# Design review: an antibody Fv against a Sphingomonas DUF6438 domain-containing protein

Target sequence: MTKTLSLIALTAVLAGCTTMTDSAADGAAAATGETIRYSVSPCYGTCPVYAVTVLPNGQVTFDGQEHVAARGQQERQAGVAAYRRLAAALAPYRPMTGATAQTRCEQQVSDQQGYRIAWVGDDGRETVLTHDRGCISPTNRALNKVMDGVPAMLGLGGWIGR

Starting Fv: VH: QVQLVQSGAEVKKPGASVKVSCKGSGYTFTNYRIHWVRQAPGQRLEWIGEISPKFGDTRYNQKFKGRVTLTVDISASTAYMELSSLRSEDTAVYYCARRISFAMGNVIWGQGTLVTVSS VL: DVVMTQSPLSLPVTPGEPASISCRSSQSFSKIWSWWGFNWYLQKPGQSPQLLIYGVSNRASGVPDRFSGSGSGTDFTLKISRVEAEDVGVYYCMQHVQLPPTFGQGTKVEIK

This is the structural model for those sequences.
Amino acid sequence: MTKTLSLIALTAVLAGCTTMTDSAADGAAAATGETIRYSVSPCYGTCPVYAVTVLPNGQVTFDGQEHVAARGQQERQAGVAAYRRLAAALAPYRPMTGATAQTRCEQQVSDQQGYRIAWVGDDGRETVLTHDRGCISPTNRALNKVMDGVPAMLGLGGWIGR
Amino acid sequence: QVQLVQSGAEVKKPGASVKVSCKGSGYTFTNYRIHWVRQAPGQRLEWIGEISPKFGDTRYNQKFKGRVTLTVDISASTAYMELSSLRSEDTAVYYCARRISFAMGNVIWGQGTLVTVSS
Amino acid sequence: DVVMTQSPLSLPVTPGEPASISCRSSQSFSKIWSWWGFNWYLQKPGQSPQLLIYGVSNRASGVPDRFSGSGSGTDFTLKISRVEAEDVGVYYCMQHVQLPPTFGQGTKVEIK
């Protein structure tokens, strides 16, 4: 009787190995140190217009276009922790890999800036979300709050200048 | 249903003015900017200007400098385009269109208003 | 003003076949600005224009997936993978990156 129970225990150990395989299969998603890129649209006023690229190693490139304190390209190292925070904060909103999607908007105000957010894989494939900050519906408030916080998270304030 | 309904066709003499109306329905009128675009016979579309119903601010194509005035009546959910000192080359179909922002593809056009300028 | 130049100006098509329309701008647009400021419109016979593509490549609501847009810099393209009879009309590219917004000449698509 005790020997038969030991064989069942060995079967359970084999099930544990499949868990490691699943983690290794998710290695493509973990190797997703995907480059996160976003651009901010014009508005019908003096809103800052710029683009930001964040590498998995925490390197940030800022490209200021209009109504910013720093026009042109700027660079800083924000650190891997800042990249991980940004990636985690945006992860719930990431579309299916390779898709281009727009946030669903039930309540909207005009003359707000939009975001084009891209996750760029190692193979160059883009996964894209477009979002209008003027979308104030309950289902979108969390994303608006994330995007409002990104400049501070990455240390962009001196370059944006507002 | 969302729609923009424009006033009917107009026939004018050179030197006169025309005022075209554009009534919005089925949406919150103040949430969208109103653009005005025209199309002369056989020609490309041409942007005239835009107005914010909420704030009243306008931007105009400099080609129409001093001849075009855009206004709104919020209580009637209606935008107006007035074009003065009409010339024969102002003969066109005039469209209004609404747009909320650069990020959204929600653009709706009115049915168009033919303005004919002839002596 | 930014001049938008379309090619071809007339495009007779056979239903079920692909179609391609080119638009070239007189100024190069950065990737940021093209994403926000480059649209395609269709004006069907007797109708007002309707939005097909915004931000270079985003289909407007209700636009079939046989329509696609691409391009950057000065060169932009609208493709129809399999033309249908309902696709006839005049196609316009438009930029609203710089004031004034400007349109191309139009490409008349019609059934052979």

Binder residues carry HC (heavy chain) or LC (light chain), and all others belong to the target. Numbering is sequential along each chain, not by an antibody scheme.

The site combines strands and loops. Initially, the HC meets the Pro42–Tyr44 and Gln108–Asp111 loop segments and the strand residues Gln102 and Asp132, while CDR-L1 lies across Ser39, Gln65 and Arg116. All structures and outcomes here are computed, and none has been measured in an assay. Each round mutates the parent sequence, meaning the best design so far.

## Around the Gln108 and Tyr44 loops

Round 1 introduces HC N31Y/Y32E, and predicted engagement falls. In the parent sequence, HC Asn31 hydrogen-bonds to the Gln108 backbone and HC Tyr32 grazes Ser110. The variant cannot be placed reliably, so losing that bond is only a possible cause.

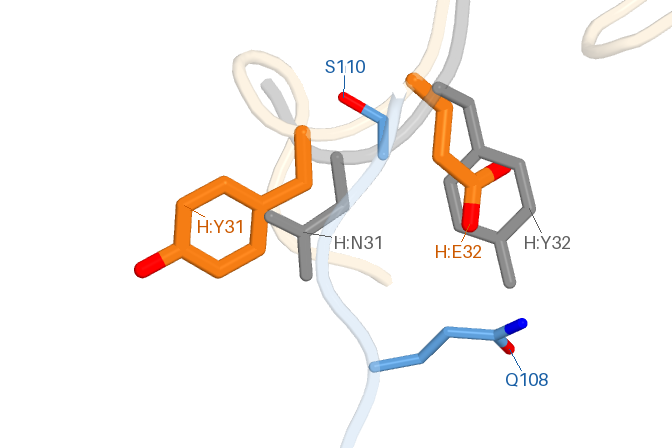
HC N31Y/Y32E overlaid on the earlier pose near Gln108 and Ser110, with old side chains gray, new ones orange and target residues blue. Only one of the repeated predictions is pictured each time, with dashes for its possible hydrogen bonds; the text follows the consensus of the predictions, so the two can differ.

In round 2, HC R59V/A103R is predicted to reduce affinity sharply. HC Arg59 originally rests against Tyr44, and the HC Ala103 backbone bonds to Gln102. No dependable pose emerges, but valine may lack the reach, or the new arginine may crowd CDR-H3.

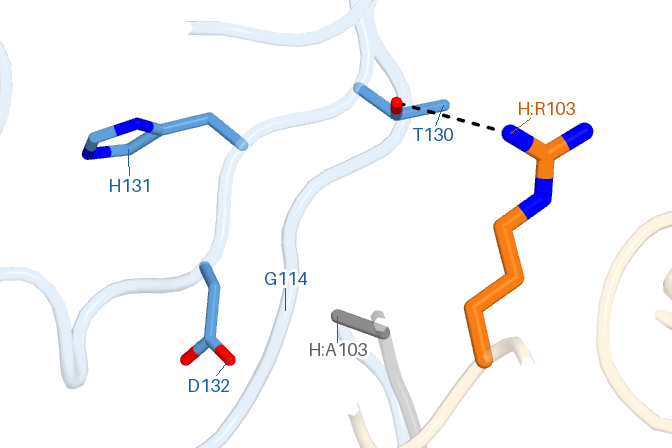
HC A103R beside Gly114, Thr130, His131 and Asp132.

Round 3, HC R59A with LC W36S, is modelled as strongly affinity-reducing. The mutations remove side chains that cover Tyr44 and, for LC Trp36, Val40–Pro42 and Gly114–Arg116. Lost packing is plausible, though the variant's placement is uncertain.

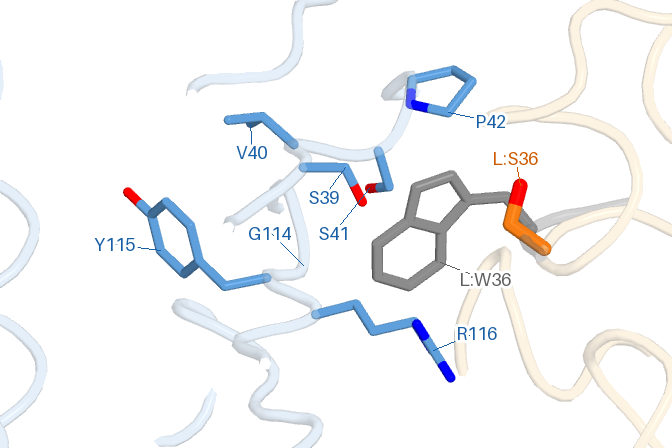
LC W36S overlaid on the earlier pose near Ser39–Pro42 and Gly114–Arg116.

Round 4 pairs HC R59Y with LC S30N, and the prediction is unfavorable. LC Ser30 only brushes Gln65 beforehand, and the new contacts are unresolved. Valine, alanine and tyrosine all accompany losses, suggesting that this pose prefers HC Arg59, though none is tested alone. The starting design remains the parent sequence.

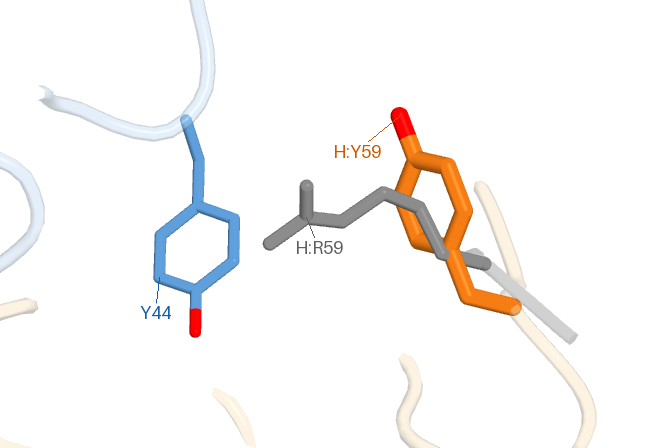
HC R59Y beside Tyr44.

## CDR-L1 and the HC contacts near Asp111 and Asp132

For round 5, LC K31E/I32V, the computed verdict is highly beneficial. LC Lys31 has no stable partner, whereas LC Glu31 forms a salt bridge with Arg37. The shorter LC Val32 only skims Ser39, Ala51 and Gln65, where isoleucine packed. LC Trp35 also takes over Gly114 and Tyr115 from LC Trp36. Charge complementarity is a likely contributor, although the mutations are not separated. Both carry forward.

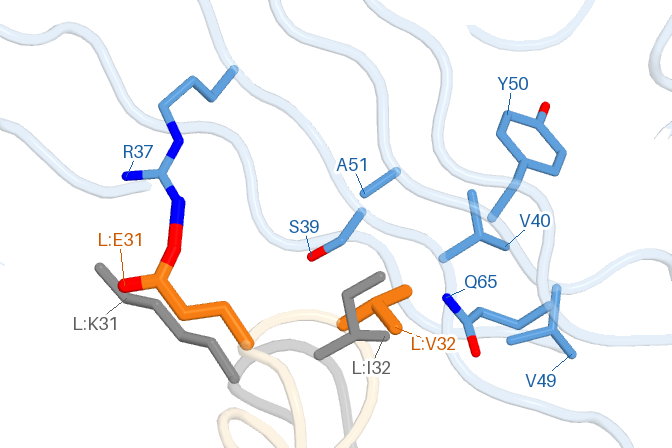
LC K31E/I32V near Arg37, Ser39, Ala51 and Gln65.

Introduced in round 6, HC M104W with LC E31P severely impairs predicted binding. HC Met104 sits against Gln102, Gln108 and Asp132, where a rigid indole may fit poorly, and proline cannot keep the Arg37 salt bridge. Without a trustworthy pose, both explanations are inferences.

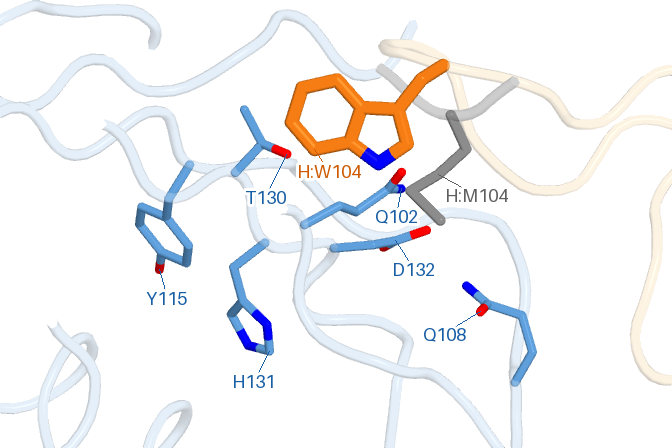
HC M104W near Gln102, Gln108 and Asp132.

Round 7 combines HC M104W with LC W33L and lowers modelled engagement. HC Trp104 holds none of methionine's contacts steadily. LC Trp33 packs against Val49, Gln65 and Glu66 and hydrogen-bonds to Gln65, while leucine, smaller and without a side-chain donor, merely grazes Val49 and Gln65. Either loss could matter.

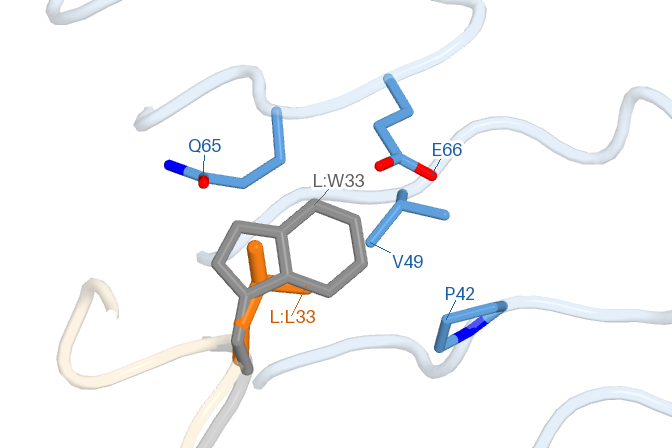
LC W33L near Pro42, Val49, Gln65 and Glu66.

In round 8, HC H35M/S52N is predicted to be roughly affinity-neutral. HC Met35 gives up histidine's faint contact with Tyr44, and HC Asn52 hydrogen-bonds to Asp111, which serine scarcely reached. HC Glu50 gains a bond to Tyr44, but HC Asp57 approaches the like-charged Asp111, perhaps offsetting the gains. Neither mutation is kept.

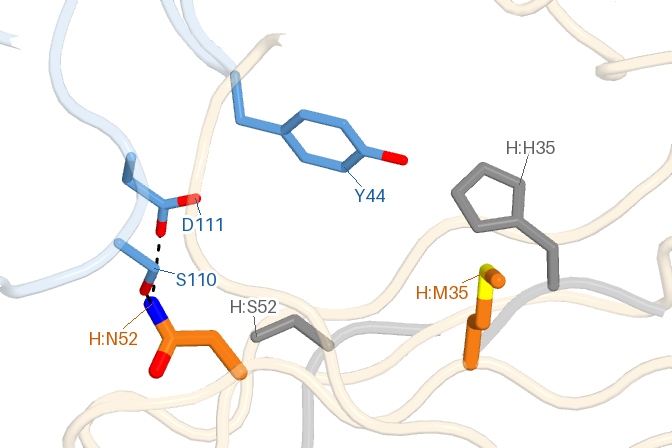
HC H35M/S52N near Tyr44, Ser110 and Asp111.

Round 9, HC M104E with LC E31G, is computed to be strongly affinity-reducing. Glycine removes the charge that pairs with Arg37, and HC Glu104 could repel Asp132, against which methionine packs. The complex is too uncertain to confirm either effect.

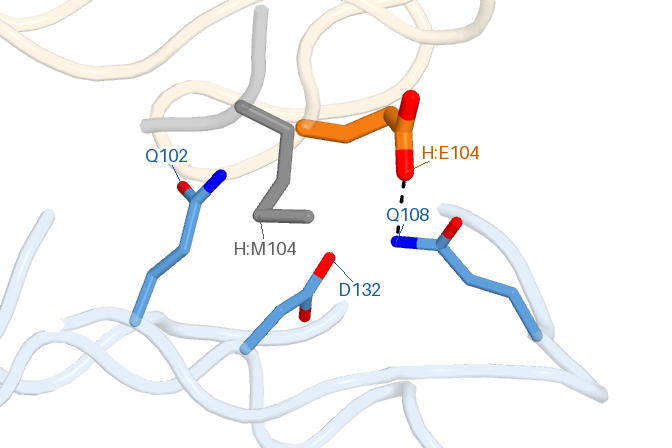
HC M104E near Gln102, Gln108 and Asp132.

## The LC loops along the strands, and CDR-H3

Round 10 brings LC N58S/L99E, and the prediction is favorable. LC Asn58 only brushes Thr100, whereas LC Ser58 packs against Gln102 and hydrogen-bonds to Thr130. Neither LC Leu99 nor LC Glu99 makes steady contact, so a close-fitting small hydroxyl is the likelier explanation, though unproven. The pose shifts, leaving LC Glu31 paired with Arg116. This variant becomes the parent sequence.

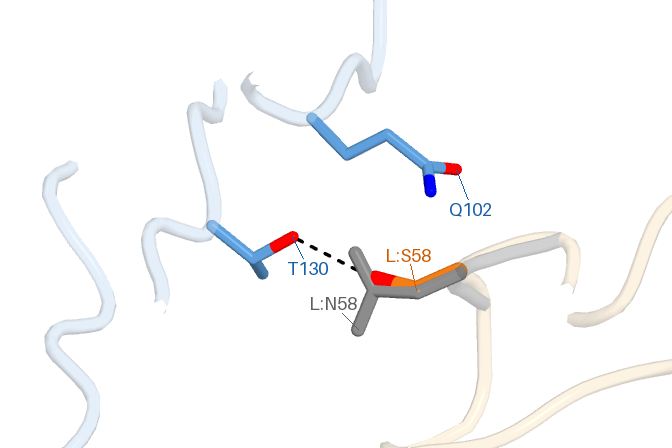
LC N58S near Gln102 and Thr130, with the old binder overlaid on the new pose.

For round 11, LC E31P/W33L, the modelled verdict is highly detrimental. Proline loses the Arg116 salt bridge. LC Trp33 spans Val49, Tyr50, Ala51, Asp63 and Gln65, but leucine just skims Val49, Gln65 and Glu66. The binder moves and regains some HC polar contacts, apparently without making up the difference.

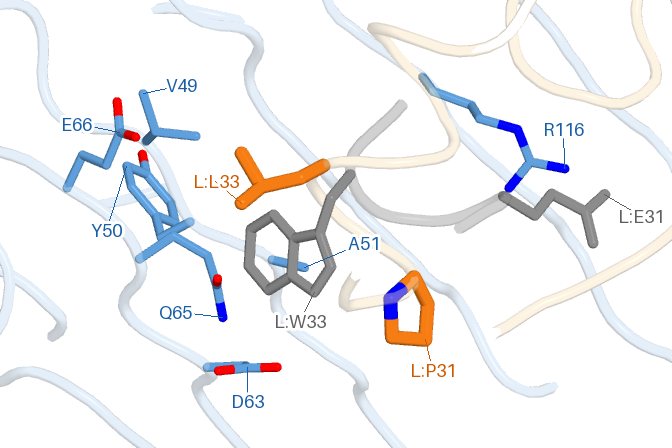
LC E31P/W33L near Val49–Ala51, Gln65 and Arg116.

Introduced in round 12, LC S57N/S58L impairs predicted binding. LC Asn57 loses serine's light touch on Thr100 and Gln102. In a shifted pose, LC Leu58 lies against Thr100 and Thr130 but lacks the Gln102 packing and Thr130 hydrogen bond, suggesting that nonpolar contact is a poor substitute here.

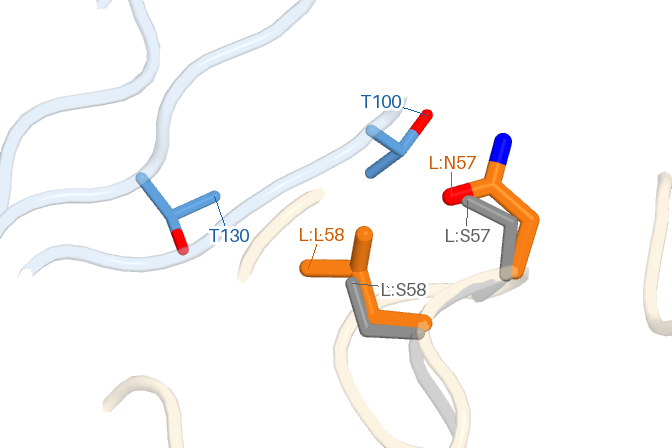
LC S57N/S58L near Thr100 and Thr130, with the old binder overlaid on the new pose.

Round 13 combines HC I100V with LC W33L, and computed engagement drops. HC Ile100 lines Gln108–Ser110 and shares a backbone hydrogen bond with Asp111; valine retains only Gln108 as the binder repositions. LC Leu33 again makes only glancing contact, so thinner packing on either chain may be responsible.

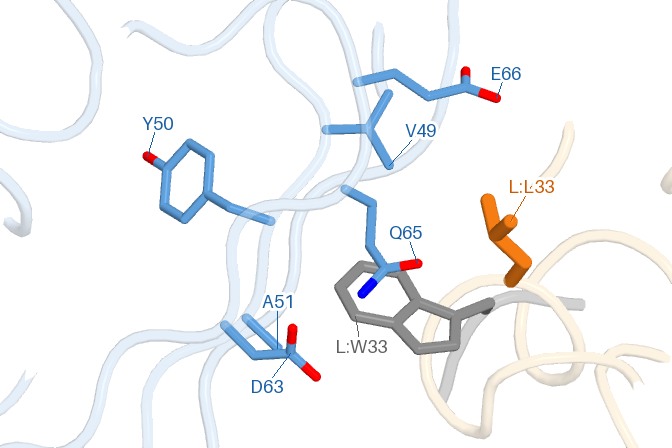
LC W33L near Val49–Ala51, Asp63, Gln65 and Glu66.

In round 14, LC W33L/S58Y is predicted to reduce affinity greatly. The broad tryptophan contact disappears and the pose changes. LC Tyr58 reaches Thr100, Arg116 and Val128 and hydrogen-bonds to Arg116, but forfeits serine's hold on Gln102 and Thr130. The new contacts seem not to repay those displaced.

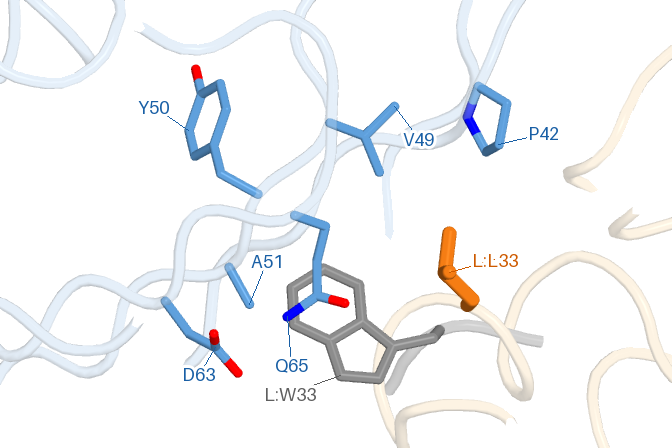
LC W33L near Pro42, Val49–Ala51, Asp63 and Gln65.

Round 15, LC E31K/S58N, is modelled as strongly affinity-reducing. Both positions revert to their starting residues: lysine loses the Arg116 salt bridge, and asparagine only grazes Thr100 and Thr130 in an altered pose. LC Val32 and LC Glu99 remain, implying that they cannot sustain the earlier gains by themselves.

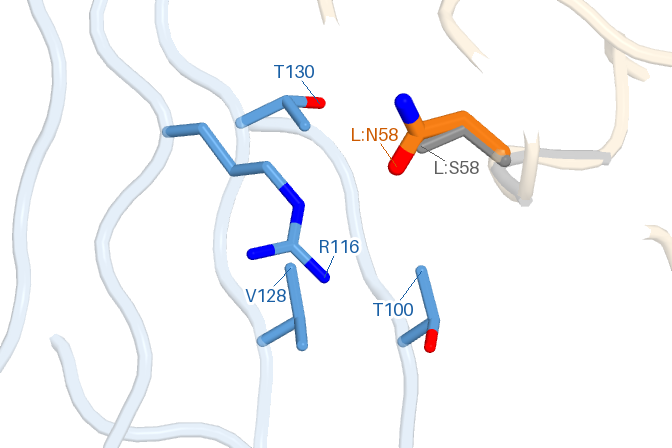
LC S58N near Thr100, Arg116, Val128 and Thr130, with the old binder overlaid on the new pose.

## The whole interface

The best design comes from round 10 and carries LC K31E/I32V/N58S/L99E. Its predicted binding is far better than the starting design's, with moderate confidence in the interface.

Final Fv: VH: QVQLVQSGAEVKKPGASVKVSCKGSGYTFTNYRIHWVRQAPGQRLEWIGEISPKFGDTRYNQKFKGRVTLTVDISASTAYMELSSLRSEDTAVYYCARRISFAMGNVIWGQGTLVTVSS VL: DVVMTQSPLSLPVTPGEPASISCRSSQSFSEVWSWWGFNWYLQKPGQSPQLLIYGVSSRASGVPDRFSGSGSGTDFTLKISRVEAEDVGVYYCMQHVQEPPTFGQGTKVEIK

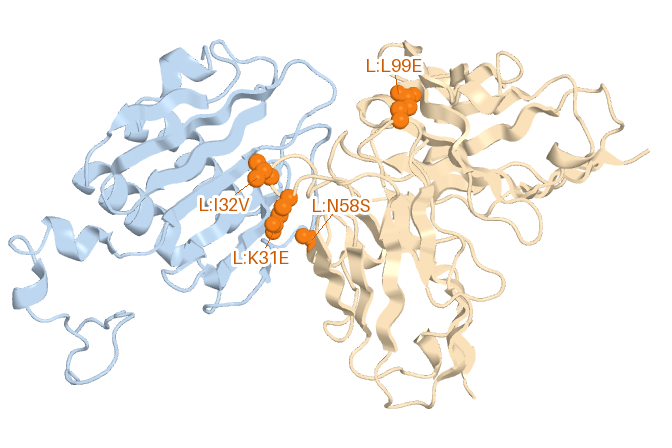
The final complex, with the target pale blue, the binder pale orange and side chains that differ from the start as orange spheres.

The predictions favor an acidic residue at LC 31, within reach of Arg37 or Arg116, and a small hydrogen-bonding side chain at LC 58, beside Gln102 and Thr130. They also favor broad aromatic packing from LC Trp33 across Val49–Ala51 and Gln65, with LC Trp35 and LC Trp36 covering the Ser41 region.

On the HC, the favored model keeps aliphatic HC Ile100 along Gln108–Ser110 and flexible HC Met104 against Asp132. HC Arg33, HC Arg99 and HC Phe102 surround Tyr44, although their importance is untested.

The predictions argue against lysine, proline or glycine at LC 31, larger residues at LC 58, shrinking LC Trp33 or LC Trp36, replacing HC Arg59, and tryptophan or glutamate at HC 104. Because every round changes two residues, each single-position preference remains an inference.